Mutating a nanobody against a Sphingomonas PqqD family protein

The starting design is a nanobody (VHH) that sits on its target, a PqqD family protein from an unclassified Sphingomonas, mainly through CDR3. All structures and outcomes here come from computation, and none from experiment.

Target: MDIAPDAIIVRTSEALATEVDGEVVLIRIEDGVYFGLDQIGTEIWRRLAAPKQVSVLFEELREHFEGDSGRIEQETLAFLAELAENRLVLPA

Starting nanobody: QVQLQESGGGLVQAGGSLRLSCAVSGSLSSFYNVGWYRQAPGKQREFVASIYDGGSTKYRDSVKGRFTISRDNAKNTVYLQMNSLKPEDTAVYYCNAIEKVAGIYTVDAHYWGQGTQVTVSS

Predicted complex (target, then binder):
């Protein structure tokens, strides 16, 4: 799935979120499957607490993380695509 | 398919040392964590140590200071150095891993090796 930089991403209302040892755990309501997010995924998830344009998310992450901006964007898009594949986020 | 291959078990006298190895199929970066559990006869399988993709480690309290978990990313292998071994460390030791995709993993989706026997004689 290709996610455009101007897309707006929102969390699903069909999952519950909690934190264990500083990392997010999501419970998909429809089947009770538990998903864990690593440290970087946890940070991205926290920034999706309200609808977020992907380009704005990139800017926030570039300010937060050290590293190559192209790699940050590529990894963020892969994470968002995987969340969408699991029906944990939606386009707005 | 994820495969985990343990080696390095054996018989050792109390106070001795062993190093266990777990070779994983593919890249270590594909795993949220890789680690070790153990099971003694008649007991439940218990956590021993784990190393996470970022390099952080966790240990069971009873092995802290005696066991060290480490990895070699070039060889896709995780090691458990076990020093000052005690008879109560006798168990089958299992390599364990949780796979991740793009920073997301399914909780409790453990992969297990076949196990390697560690026997510590008094």
């Amino acid at each position: 799935m290709d996610i455009a930089p101007d897309a707006i991403i929102v969390r699903t209302s069909e999952a519950l979120a909690t934190e264990v040892d500083g990392e997010v755990v999501l419970i998909r309501i429809e089947d009770g499957v538990y998903f864990g997010l690593d440290q970087i995924g946890t940070e991205i998830w926290r920034r999706l607490a309200a609808p977020k344009q992907v380009s704005v998310l990139f800017e926030e992450l570039r300010e937060h993380f050290e590293g190559d901006s192209g790699r940050i964007e590529q990894e963020t898009l892969a994470f968002l695509a995987e969340l969408a594949e699991n029906r944990l986020v939606l386009p707005a | 398919q994820v495969q985990l291959q343990e080696s390095g078990g054996g018989l050792v006298q109390a106070g001795g040392s062993l190093r266990l190895s777990c070779a994983v199929s593919g890249s270590l970066s594909s795993f949220y964590n890789v680690g070790w559990y153990r099971q003694a006869p008649g007991k439940q399988r218990e956590f021993v140590a784990s190393i996470y993709d970022g390099g952080s480690t966790k240990y069971r309290d009873s092995v802290k200071g005696r066991f060290t978990i480490s990895r070699d990313n070039a060889k896709n292998t995780v090691y458990l150095q076990m020093n000052s071994l005690k008879p109560e460390d006798t168990a089958v030791y299992y390599c364990n891993a949780i796979e991740k995709v793009a920073g997301i993993y399914t909780v409790d989706a453990h992969y297990w090796g076949q196990g390697t026997q560690v026997t510590v004689s008094s």

Numbering runs sequentially along each chain, not by an antibody scheme. CDR3 lies along a target strand, with Gly103, Tyr105 and Val107 making backbone hydrogen bonds to target Asp38, Gly36 and Tyr34, respectively. Binder Ile104 rests between that strand and a helix, while Val101 and Ala102 lean on the helix. Binder Tyr32 (CDR1) hydrogen-bonds to target Glu23, and Lys58 (CDR2) and Lys100 (CDR3) form salt bridges with target Asp21 and Asp38, respectively.

Every mutation is in the nanobody, and each variant is built on and compared with the parent, the best design so far.

1. The pair p.Ile104Phe and p.Thr106Leu, in CDR3, ranks lower than the parent. Phe104 keeps isoleucine's contacts with target Phe35, Leu37, Phe79, Glu82 and Leu83 and also reaches Asn86 and Leu88. Leu106 packs on target Phe35, which threonine only grazed, but binder Ala102 trades target Glu82 for Phe79. The ring may be too bulky, though neither mutation is isolated.

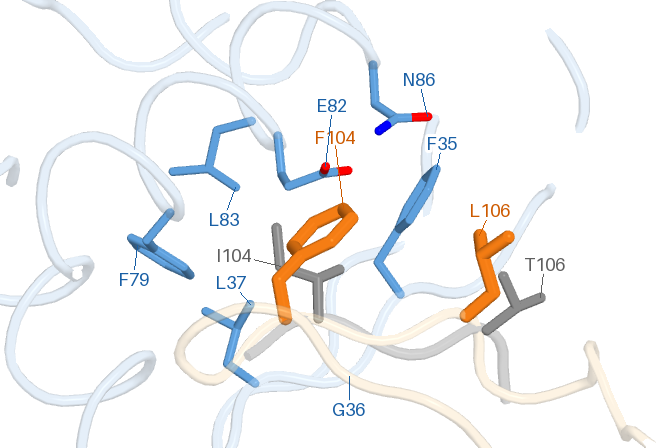
Close-up of p.Ile104Phe and p.Thr106Leu near target Phe35, Leu37 and Phe79, with old side chains gray, new ones orange and target residues blue. These views use one predicted model apiece and draw its polar contacts as dashes; the text follows the consensus of the predictions, so the two can differ.

2. With p.Ile104Leu and p.Tyr105Gln, the modelled interface deteriorates sharply. No reliable pose emerges, so there are no new contacts to read. Leucine branches differently from isoleucine, and glutamine removes the ring lying on target Gly36 and Leu37. Either could be responsible.

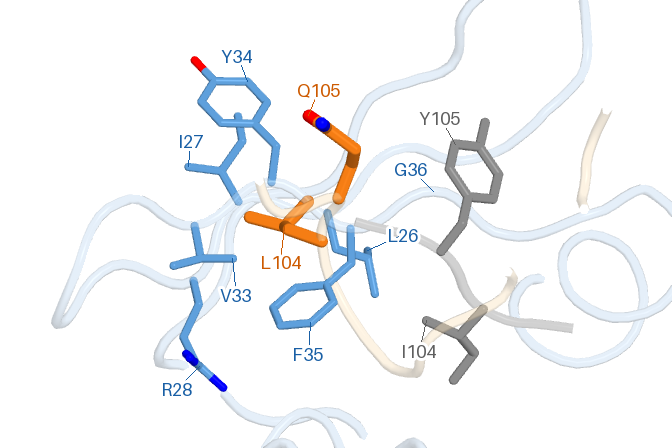
The mutations p.Ile104Leu and p.Tyr105Gln overlaid on the parent's pose, with target Val33, Tyr34, Phe35 and Gly36.

3. Combining p.Ala102Ile and p.Gly103Arg is predicted to be very harmful. The complex can no longer be modelled with confidence. In the parent, Ala102 sits against target Ala78 and Glu82, so a branched replacement might crowd the helix, but arginine's share is unknown.

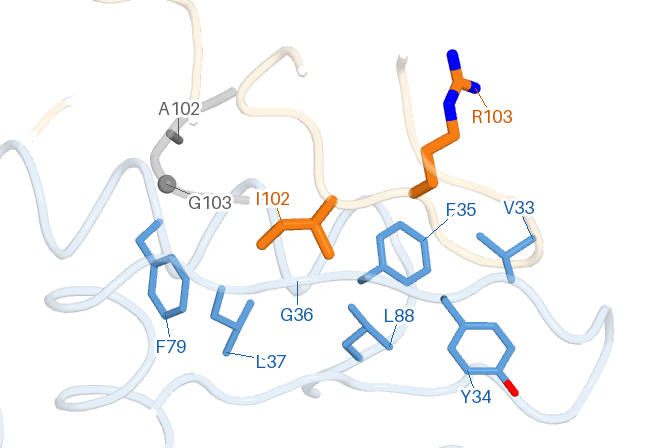
The mutations p.Ala102Ile and p.Gly103Arg overlaid on the parent's pose, with target Phe35, Leu37 and Phe79.

4. The variant carrying p.Ala102Trp and p.Val107Trp scores far below the parent. Its placement is uncertain. Both mutations put a large ring where a small side chain fitted, against the target helix and target Tyr34 respectively, so crowding is plausible.

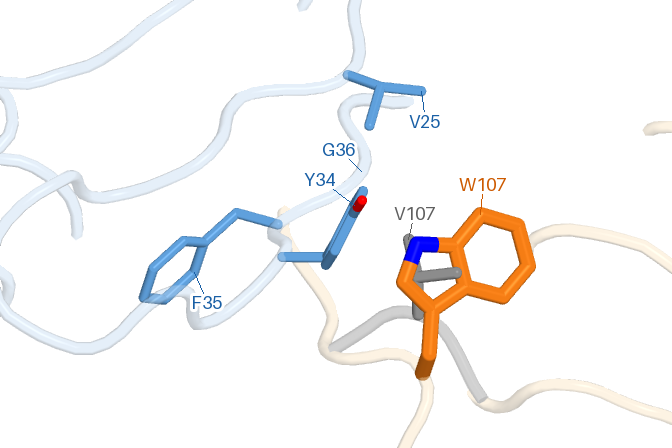
Close-up of p.Val107Trp with target Val25, Tyr34, Phe35 and Gly36.

5. Pairing p.Ala102Ile with p.Gly103Asn is expected to reduce affinity greatly. Again no dependable pose appears. The isoleucine shared with variant 3 is a suspect, although both variants also replace the flexible glycine that bonds to the backbone of target Asp38.

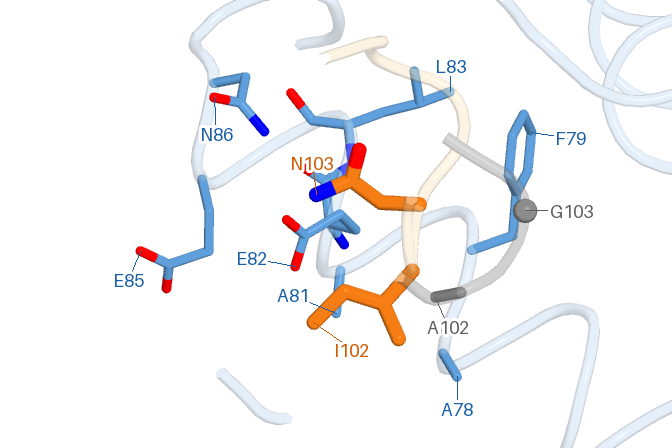
The mutations p.Ala102Ile and p.Gly103Asn overlaid on the parent's pose, with target Ala78, Phe79 and Glu82.

6. On its own, p.Tyr32Ser in CDR1 ranks much lower. The nanobody finds no convincing position. Serine keeps a hydroxyl but is probably too short to reach target Glu23, and it lacks the ring's bulk.

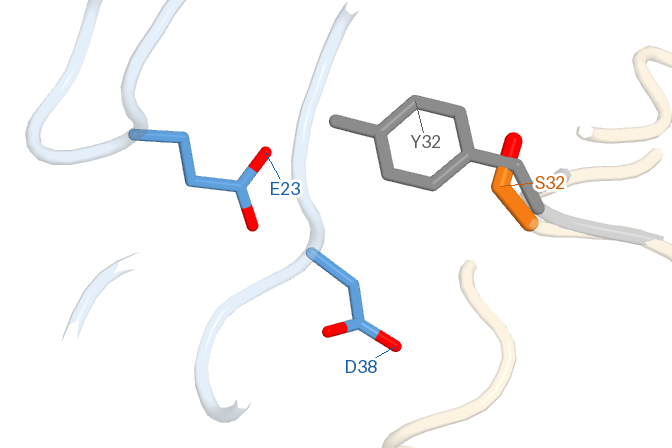
The mutation p.Tyr32Ser overlaid on the parent's pose, with target Glu23 and Asp38.

7. Together, p.Ile104Leu and p.Tyr105Leu are predicted to be very harmful. Both positions stay hydrophobic, yet the pose is unreliable, suggesting that shape matters along the target strand. Leu104 is shared with variant 2, but neither variant tests it alone.

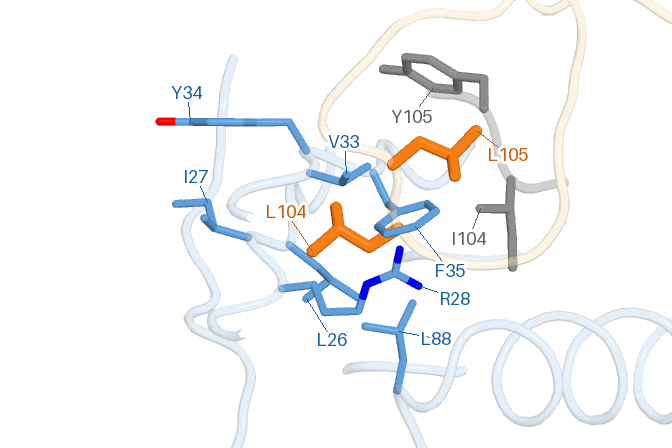
The mutations p.Ile104Leu and p.Tyr105Leu overlaid on the parent's pose, with target Val33, Tyr34 and Phe35.

8. With p.Ile104Gln alone, the modelled interface deteriorates severely. No trustworthy pose remains. A polar amide among target Phe35, Leu37, Phe79 and Leu83 would give up water for few hydrogen-bond partners, a likely reason for the drop.

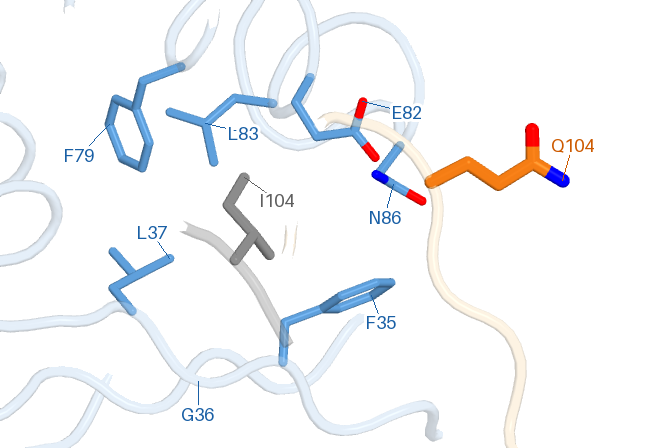
The mutation p.Ile104Gln overlaid on the parent's pose, with target Phe35, Leu37, Phe79 and Leu83.

9. The single mutation p.Tyr32Arg scores far below the parent. A positive charge might seem to suit target Glu23, but the docking becomes uncertain. Taken with the serine result, this suggests that tyrosine's ring matters beyond offering a hydrogen bond.

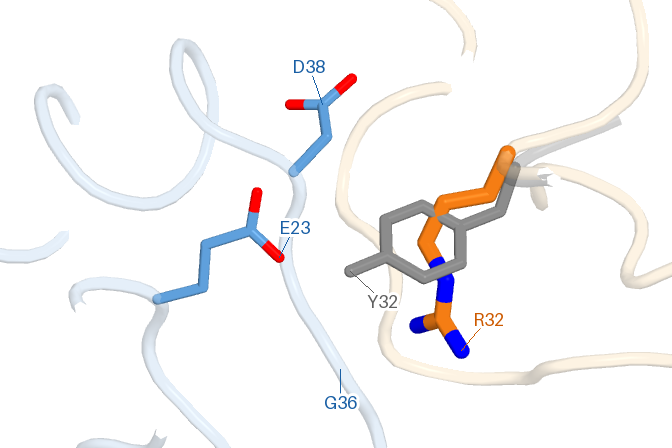
The mutation p.Tyr32Arg overlaid on the parent's pose, with target Glu23, Gly36 and Asp38.

10. By itself, p.Thr106Arg is expected to enhance affinity. Threonine only brushed the target strand, whereas arginine packs on Val33 and Phe35, and binder Val107 now reaches Phe35 too. No salt bridge appears, so the benefit probably comes from arginine's long hydrocarbon stem. This variant becomes the parent.

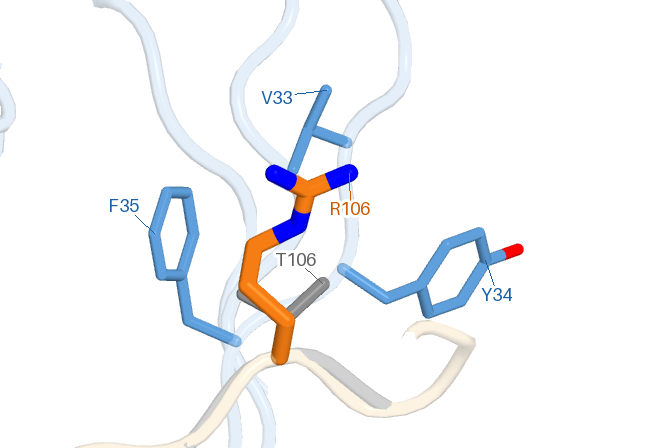
Close-up of p.Thr106Arg with target Val33, Tyr34 and Phe35.

11. With p.Asp53Ser in CDR2 and p.Gly103His in CDR3, the modelled interface improves. Histidine keeps glycine's backbone bond to target Asp38, adds hydrogen bonds to Asp38 and Glu75, and packs on Asp38, Ile40 and Phe79. Its polar ring seems suited to this mixed acidic and hydrophobic patch. Position 53 has no steady target contact before or after, so histidine is the likelier contributor, though it is not isolated. Both mutations carry forward.

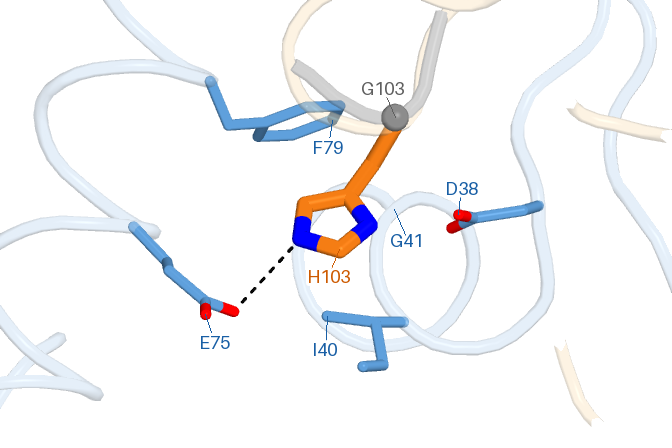
Close-up of p.Gly103His with target Asp38, Ile40, Glu75 and Phe79.

12. The combination of p.Ala102Ile and p.His103Leu ranks far lower. The model yields no secure pose. Leucine cannot make histidine's side-chain hydrogen bonds to target Asp38 and Glu75, and Ile102 may crowd target Ala78. Every variant with Ile102 has fared badly, always alongside a mutation at 103.

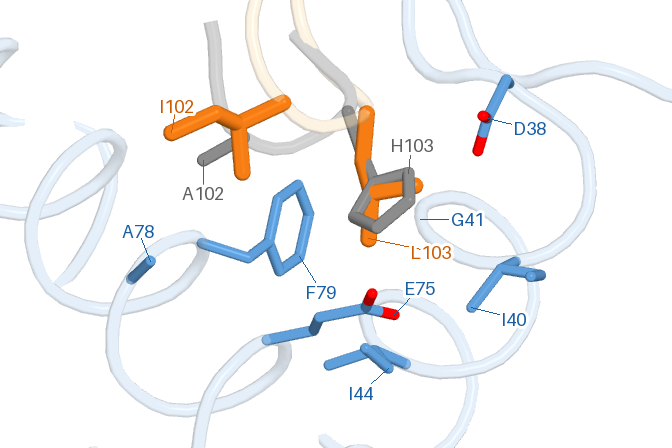
Close-up of p.Ala102Ile and p.His103Leu with target Asp38, Glu75, Ala78 and Phe79.

13. Introducing p.Tyr105Arg and p.Val107Pro is predicted to be very harmful. The binding mode is left unresolved. Proline has no backbone NH and restricts the chain, which could break the pairing with target Tyr34. Arginine also removes the ring on target Gly36 and Leu37, so the cause is ambiguous.

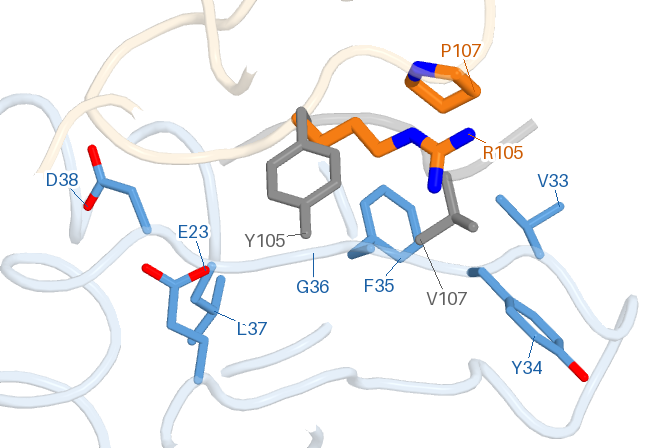
Close-up of p.Tyr105Arg and p.Val107Pro with target Tyr34, Gly36 and Leu37.

14. The pair p.Ile104Val and p.Tyr105Ala is predicted to be harmless, ranking about level with the parent. Valine, beta-branched like isoleucine, touches the same target residues. Alanine loses tyrosine's packing but keeps the backbone bond to target Gly36, so that ring appears dispensable here. Binder Tyr32 shifts from target Glu23 and Asp38 onto Gly36, and binder Val107 loses target Phe35. The parent is retained.

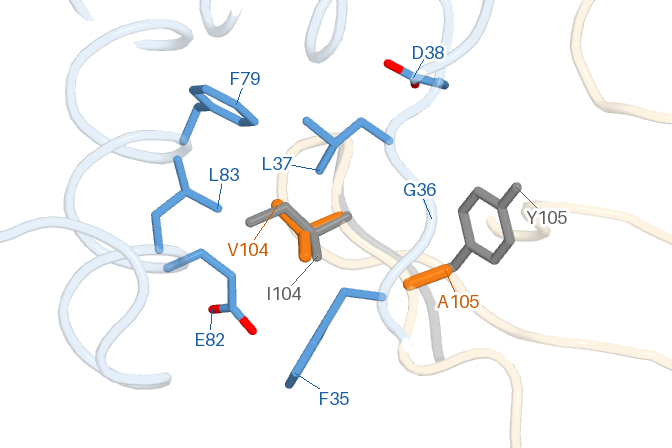
Close-up of p.Ile104Val and p.Tyr105Ala with target Phe35, Gly36, Leu37 and Phe79.

15. The variant with p.Glu99Pro and p.Lys100Leu, both in CDR3, scores above the parent. Leucine replaces the salt bridge to target Asp38 with packing on the same residue, and position 99 makes no steady target contact either way. These contacts do not explain the gain. Proline might stiffen the loop, but that is untested. Both mutations join the parent.

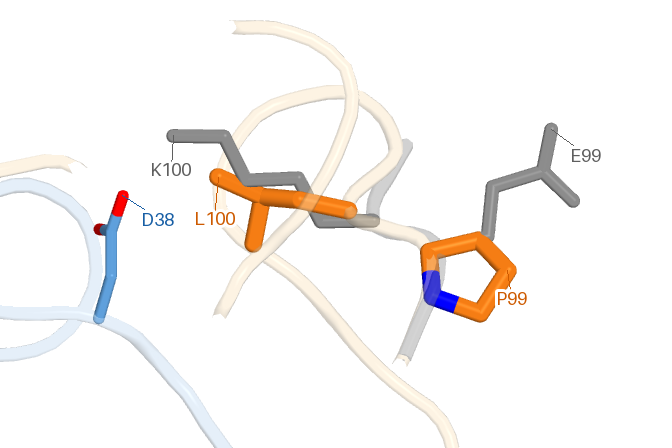
Close-up of p.Glu99Pro and p.Lys100Leu with target Asp38.

16. Combining p.Lys58Ala and p.Ala102Pro is expected to reduce affinity substantially. Ala58 loses the salt bridge to target Asp21, while Pro102 still packs on target Ala78. Binder His103 gains target Gly41, but Leu100 leaves target Asp38 and Ile104 leaves target Leu83. The lost charge pair, a distorted loop or both could be responsible, and the parent stays.

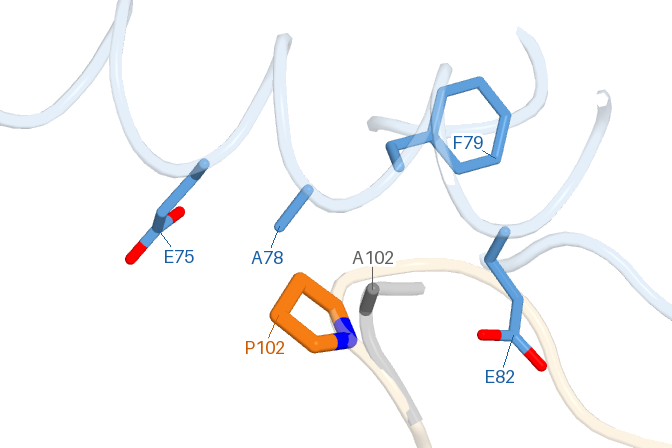
Close-up of p.Ala102Pro with target Glu75, Ala78, Phe79 and Glu82.

The best design overall is variant 15, which carries p.Asp53Ser, p.Glu99Pro, p.Lys100Leu, p.Gly103His and p.Thr106Arg. It ranks far higher than the start, with a confidently predicted interface.

Final nanobody: QVQLQESGGGLVQAGGSLRLSCAVSGSLSSFYNVGWYRQAPGKQREFVASIYSGGSTKYRDSVKGRFTISRDNAKNTVYLQMNSLKPEDTAVYYCNAIPLVAHIYRVDAHYWGQGTQVTVSS

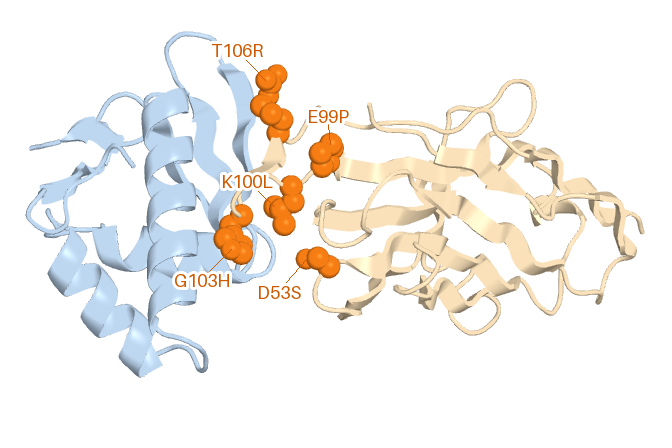
The whole final complex, with the target pale blue, the nanobody pale orange and side chains that differ from the start as orange spheres.

For this target, the predictions favor a CDR3 whose positions 103, 105 and 107 pair through the backbone with target Asp38, Gly36 and Tyr34. Binder position 104 appears to need a beta-branched hydrophobe, isoleucine or valine, against target Phe35, Leu37, Phe79 and Leu83. Histidine suits 103, reaching target Asp38 and Glu75, and arginine suits 106, covering target Val33 and Phe35. Position 105 tolerates alanine, at least beside Val104, and position 100 does without its salt bridge when leucine comes with Pro99.

The predictions also favor keeping binder Tyr32 and, on evidence from paired mutations only, Lys58 opposite target Asp21, a small alanine at 102 and valine at 107. The clearest things to avoid are serine or arginine at 32 and glutamine at 104. Leucine or phenylalanine at 104, and bulky residues or proline at 102 or 107, are also suspect, though none was tested alone.